# Redesigning a nanobody against chorismate mutase

The target, chorismate mutase from Pseudomonadota: MTATPHPLPLCTSLDEVRQHIDRIDCQLVALIAERGGYVAQAAGFKRSADDVAAPQRVAQVLDKVRTLAQQQGASPEVVEAVWRAMIEAFIREEHAQWQAQGSQA

The starting nanobody, numbered sequentially along its chain: QVQLQESGGGSVQAGGSLRLSCVASGSTSDILLVDWYRQAPGKQRELVAGIGAAGSIEYGDFVKGRFTISRDNAKNTVYLQMDSLKPEDTAVYYCAALDVTRSGKGFEYWGHGTQVTVSS

A model of the two together, with the target as the first chain:
Amino acid sequence: MTATPHPLPLCTSLDEVRQHIDRIDCQLVALIAERGGYVAQAAGFKRSADDVAAPQRVAQVLDKVRTLAQQQGASPEVVEAVWRAMIEAFIREEHAQWQAQGSQA
Amino acid sequence: QVQLQESGGGSVQAGGSLRLSCVASGSTSDILLVDWYRQAPGKQRELVAGIGAAGSIEYGDFVKGRFTISRDNAKNTVYLQMDSLKPEDTAVYYCAALDVTRSGKGFEYWGHGTQVTVSS
Repeated sequence: MTATPHPLPLCTSLDEVRQHIDRIDCQLVALIAERGGYVAQAAGFKRSADDVAAPQRVAQVLDKVRTLAQQQGASPEVVEAVWRAMIEAFIREEHAQWQAQGSQA
Repeated sequence: QVQLQESGGGSVQAGGSLRLSCVASGSTSDILLVDWYRQAPGKQRELVAGIGAAGSIEYGDFVKGRFTISRDNAKNTVYLQMDSLKPEDTAVYYCAALDVTRSGKGFEYWGHGTQVTVSS
């Protein structure tokens, strides 16, 4: 028994399924862009490159998204795998932003 | 727990090469990143190169194509090949691992460092 907010429309073709996924991907990319903006701001508060990988914060984020996955009826395993990859990418971007801003060493 | 051991440092002439190794042991399955940092006397620690579990690779701006990071997952080893070494590369080189466990704990583990000395 799944506890979803509402049932998804029943699709009649693979093309229809893909259209819904494409629509959702547009929304996800917009949110990822917004997230990236705040990651760039965080780089301005860091004092060295090794401050960028905030291990306690990473752990908190992963714990929060696993909890959100359970609450939303999503697979915690899928959500954690996505967030691990996304956090890895954003740590790399934050390093680049920190270096580009000429942060005090 | 994760333990990191660097090796491969030493003294070389300018223009020479060294290959650093970082061997990880212990509970390594949740490591997200392995990065190389360096610190010269009187300077802040700076990122040299990094490699992530999802395959991301990054280099510090000063590297300019001279170093290459790679990984051998079968040996739990991350390598830093350093070519065209300059006296400015003289530093202690550290590997660091970002470990985020399924229990919601995050740790950053560091090796003890390996000295690289480049003479002019």

All structures and outcomes here come from computer predictions, not measurements, and real binding may differ.

Round 1. A53S+G106A changed two of the nanobody's loops. In CDR2, the backbone of A53 had hydrogen-bonded to target E88, while G106 in CDR3 had grazed target P55, Q56 and A59. The pair underperformed in silico, so the starting design remained the parent. The variant could not be placed reliably on the target, leaving it unclear which change was responsible.

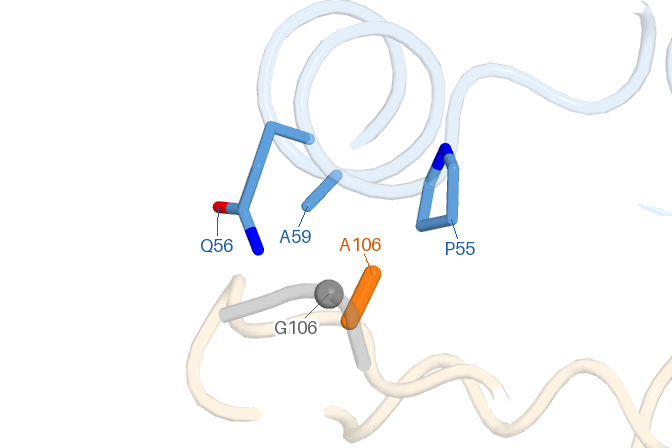
G106A near target P55, Q56 and A59, with the old side chain in gray, the new one in orange and target residues in blue. Here and below, any dashes link polar atoms that lie close in one sampled model; the text follows the consensus of the predictions, so the two can differ.

Round 2. In L33Q+G104F, the CDR1 leucine had rested against target E88, I91 and R92, and the CDR3 glycine had brushed target A59. Binding was predicted to be much weaker, and no dependable complex emerged. Polar glutamine may have been a poor partner for I91 and the carbon stems of its charged neighbors, though the added phenylalanine could also have interfered.

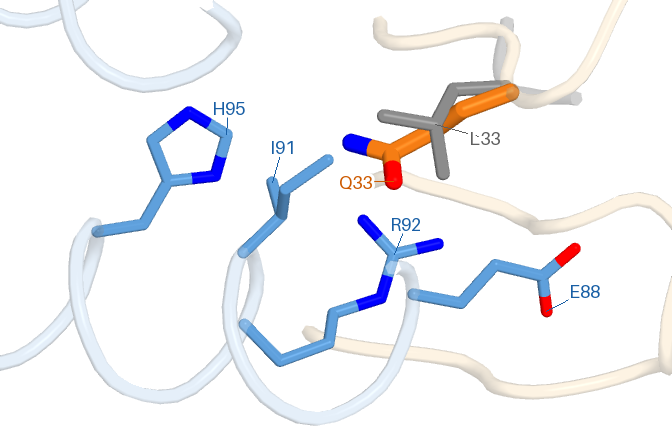
L33Q with target E88, I91, R92 and H95.

Round 3. L33A+I51D shortened the same leucine and put a charge on CDR2 residue I51, which had made only slight contact with target R92. This was computed to be highly unfavorable. The binding mode was uncertain, but alanine probably left the patch around target I91 uncovered, and aspartate may have unsettled a position that usually faces the nanobody's core.

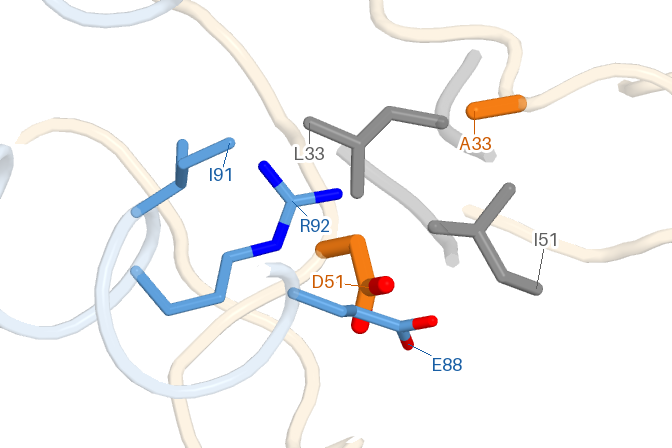
L33A+I51D, overlaid on the parent's pose, with target E88, I91 and R92.

Round 4. S56T+V100I enlarged two contact residues by one carbon each. S56 in CDR2 had hydrogen-bonded to target E88 and R92, while V100 in CDR3 had lain against target V58, A59 and L62, its backbone bonded to target R84. Predicted binding was essentially unchanged, and the parent was kept. I100 additionally reached target P55, but T56 lost the bond to R92, and framework Y37 and W110 lost contact with target A49 and D50, respectively. Gains and losses may have canceled.

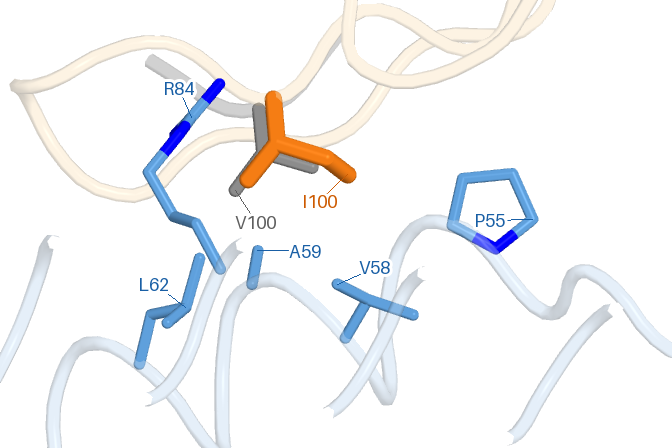
V100I among target P55, V58, A59, L62 and R84.

Round 5. G106T+F107I placed branched side chains at adjacent CDR3 positions, both previously in light contact with target P55. The combination was expected to hurt and was dropped. With no trustworthy structure, crowding by threonine and loss of the aromatic ring were only possible explanations.

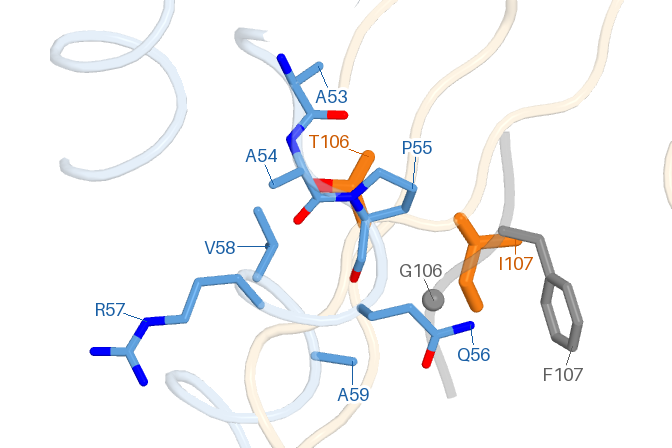
G106T+F107I, superimposed on the parent's pose, beside target P55, Q56, V58 and A59.

Round 6. A54F+E58L made CDR2 more hydrophobic. A54 had touched target A85 and bonded to target E88 through its backbone, while E58 had formed a salt bridge with target R92 and a hydrogen bond with target H95. The variant was predicted to bind more tightly and became the parent. F54 kept the backbone bond and spread across target R84, A85 and E88. L58 gave up both polar interactions but still leaned on R92 and H95. Covering this helix with nonpolar surface apparently outweighed the lost salt bridge, although neither change was tested alone.

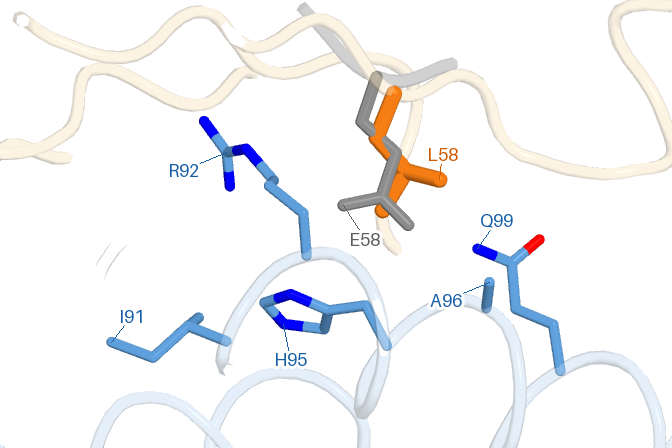
E58L with target I91, R92, H95, A96 and Q99.

Round 7. L32R+S56R introduced two positive charges. L32 in CDR1 had sat against target R84 and E88, and S56 had hydrogen-bonded to target E88 and R92. The pair was predicted to impair binding severely, and the variant found no convincing position on the target. Although E88 offered an opposite charge, the arginines flanking it may have repelled the newcomers.

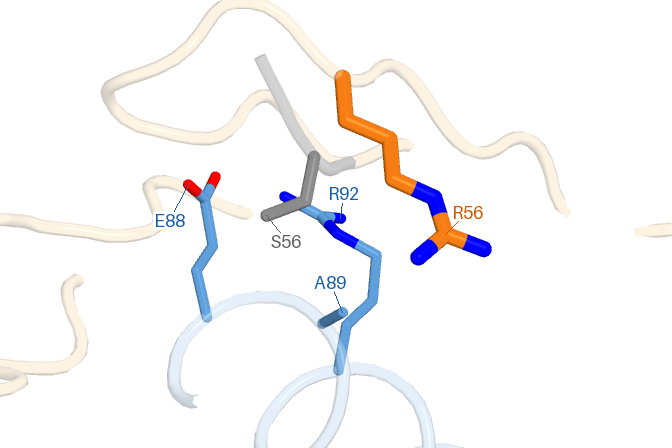
S56R near target E88, A89 and R92.

Round 8. D30I+F54W+K105M touched all three loops. D30 in CDR1 had skimmed target R84, F54 had covered target R84, A85 and E88, and K105 in CDR3 had grazed target A59. In silico, the variant underperformed the parent by a wide margin. Tryptophan may have been too large for the phenylalanine's site, but three changes and an uncertain complex allowed no firm conclusion.

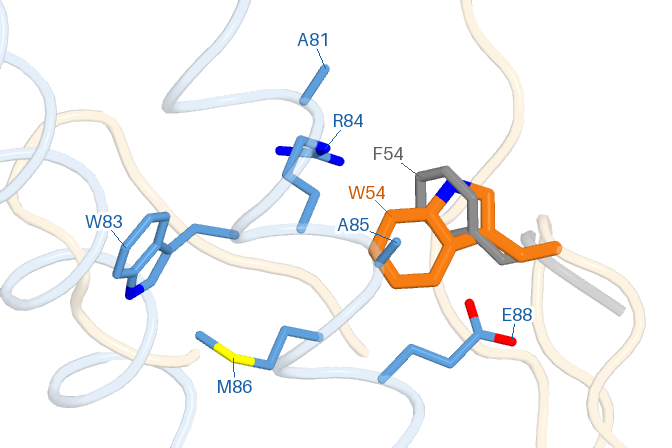
F54W, mapped onto the parent's pose, with target A81, R84, A85 and E88.

Round 9. D30E+G104F lengthened the acid near target R84 and put a ring on the glycine near target A59. The result was computed to be strongly unfavorable, with no reliable binding mode. G104F had now appeared twice in much poorer designs, suggesting that CDR3 needed the glycine's flexibility, though it had a companion change both times.

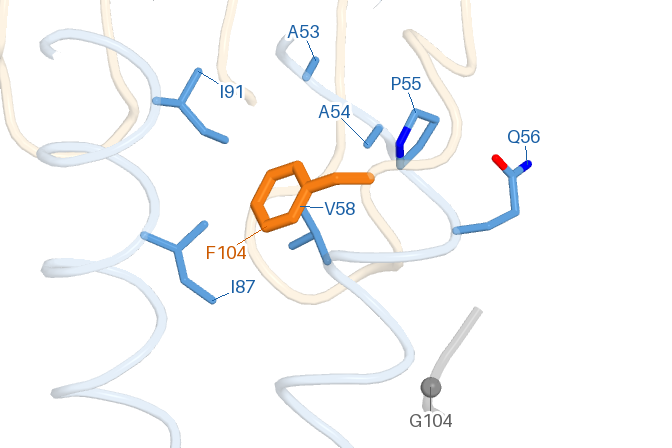
G104F, overlaid on the parent's pose, with target P55, Q56, V58, I87 and I91.

Round 10. D30Q+F54E neutralized the aspartate beside target R84 and replaced the ring lying over target R84, A85 and E88 with an acid. The design was predicted to bind far more weakly. Q30 hydrogen-bonded to R84, but E54 no longer lay against that arginine, and binder L32 lost contact with E88. Reduced nonpolar cover and a negative charge next to E88 likely cost more than the new bond returned.

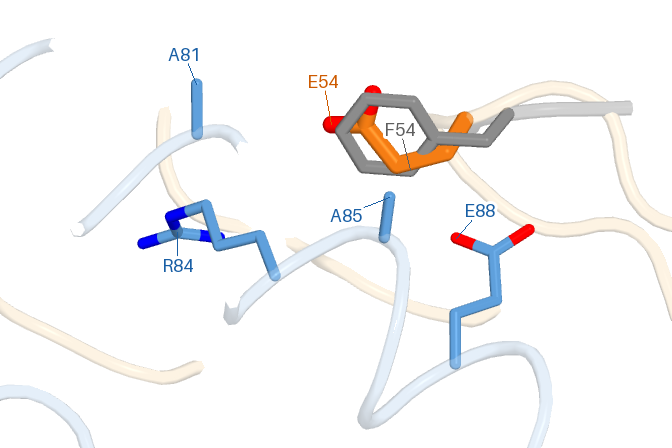
F54E beside target A81, R84, A85 and E88.

Round 11. G52D+G55E put acids in place of two CDR2 glycines. G52 had lightly touched target E88 and R92, and the backbone of G55 had bonded to E88. These changes were expected to hurt badly. No credible complex was obtained, but both acids could have repelled E88, and losing the glycines may have distorted the turn that held it.

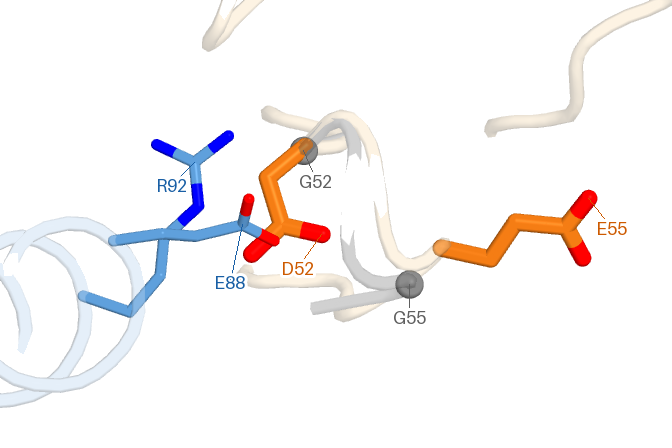
G52D+G55E, superimposed on the parent's pose, with target E88 and R92.

Round 12. D30Y+G55N+G106T revisited the aspartate near target R84, the glycine bonded to target E88 and the glycine near target P55. The trio greatly underperformed in silico and could not be positioned with confidence. Since asparagine is neutral, any harm at binder position 55 might have come from loop shape or crowding, but the other changes obscured its role.

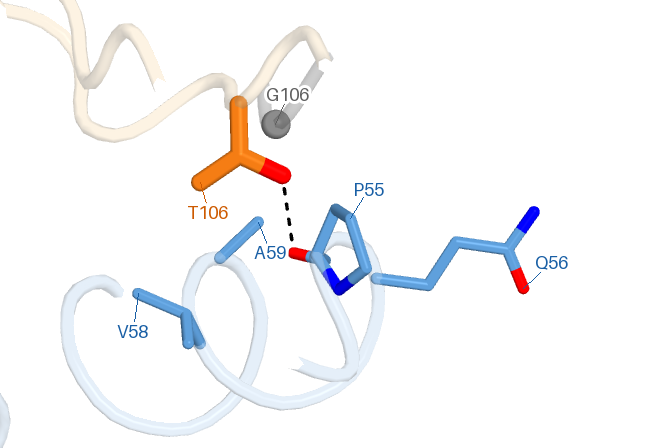
G106T near target P55, Q56, V58 and A59.

Round 13. R102K+G106L altered CDR3, where R102 had sat close to the like-charged target R66 and G106 had brushed target P55, Q56 and A59. Predicted binding was sharply impaired, and the complex was poorly defined. Lysine retained the positive charge, while leucine may have been too bulky so close to the target helix.

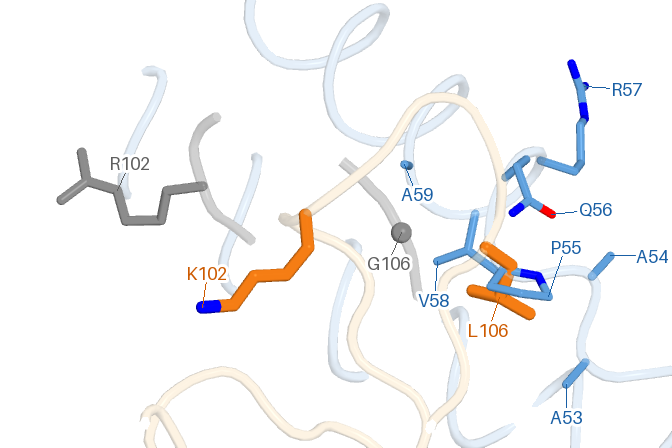
G106L+R102K, mapped onto the parent's pose, with target P55, Q56, V58 and A59.

Round 14. G50L+G106A added side chains to two glycines, one in CDR2 that had skimmed target R92 and the CDR3 one near target P55. This variant outperformed the parent in silico and replaced it. L50 settled against target R92 and H95, and A106 against target P55 and V58. Binder L33, D35 and I51 lost their interactions with R92, including the D35 salt bridge, while the I57 backbone bonded to it instead. Binder Y59 and D61 also reached target Q99. Both new side chains plausibly filled gaps. G106A had also been in round 1, so that setback may have reflected A53S or the different parent.

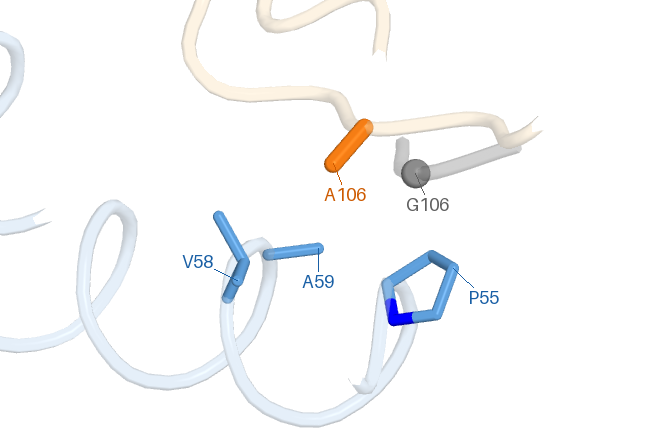
G106A with target P55, V58 and A59.

Round 15. T101E+F107Y+E108M changed three CDR3 residues. T101 had lacked a steady contact, F107 had grazed target P55, and E108 had rested against it. The set was computed to be favorable and was carried forward. E101 lay loosely near target R66 and R84, Y107 still grazed P55, and M108 brushed target A53 and P55. Backbone bonds from binder Y59 to target Q99 and from binder S103 to target R66 disappeared. The contacts did not explain the gain well, though an acid near two arginines may have improved the charge balance.

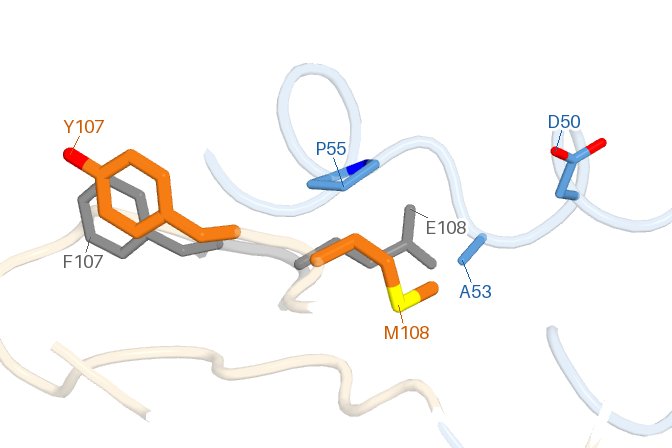
E108M+F107Y near target D50, A53 and P55.

Round 16. F54V+A106R shrank the residue covering target R84, A85 and E88 and enlarged the one against target P55 and V58. Much weaker binding was predicted, without a dependable structure. Valine probably covered too little of the helix, and a long, charged arginine seemed ill suited to the small hydrophobic site.

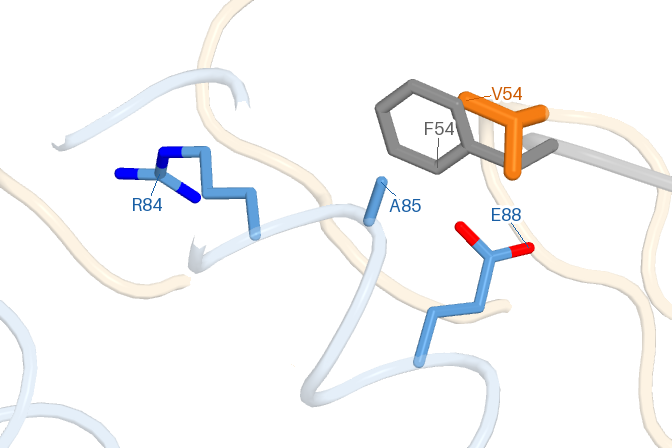
F54V with target R84, A85 and E88.

Round 17. In S56W+I57Q+G104Y, S56 had hydrogen-bonded to target E88, the I57 backbone had bonded to target R92, and G104 had lightly touched target A59 and R66. The combination was expected to hurt considerably and was set aside. Yet W56 reached target A89, Q57 kept the backbone bond, and Y104 lay against target L62, D63 and R66, hydrogen-bonding to the last. Position 56 lost its side-chain bond to E88, and binder L33 lost contact with that glutamate. A disturbed grip on E88, or strain in CDR3, may have outweighed the added surface.

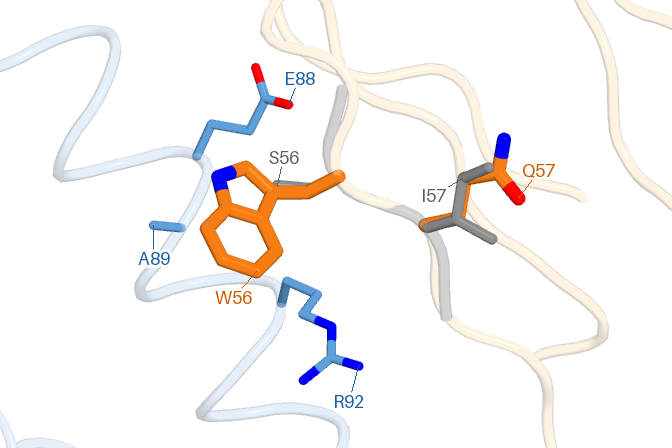
S56W+I57Q with target E88, A89 and R92.

The best design came from round 15 and carried G50L+A54F+E58L+T101E+G106A+F107Y+E108M. It was predicted to bind far more tightly than the start, with a confidently modeled interface.

Its sequence: QVQLQESGGGSVQAGGSLRLSCVASGSTSDILLVDWYRQAPGKQRELVALIGAFGSILYGDFVKGRFTISRDNAKNTVYLQMDSLKPEDTAVYYCAALDVERSGKAYMYWGHGTQVTVSS

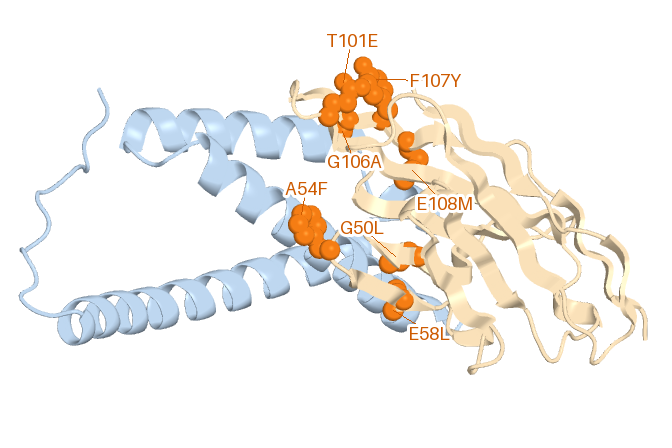
The final complex, with the target in pale blue, the nanobody in pale orange and side chains that differ from the start as orange spheres.

Against this target, the predictions favored a CDR2 turn whose backbone, from binder positions 53 to 56, held target E88, with glycines retained at 52 and 55 and a small hydroxyl side chain at 56. Around it, they favored nonpolar cover for the helix running from target R84 to H95: phenylalanine at binder position 54 and leucines at 32, 33, 50 and 58. Salt bridges to target R92 appeared dispensable when such packing was added.

In CDR3, the preferred residues near target P55 and V58 were modest and hydrophobic: leucine at 98, valine or isoleucine at 100, and alanine at 106. Framework Y37, R45 and W110 supplied contacts around target D50. The predictions argued against new charges crowding target E88, replacing binder L33 or F54, aromatic rings at 104, and anything larger than alanine at 106. Because changes always came in groups, each preference for a single position remains an inference.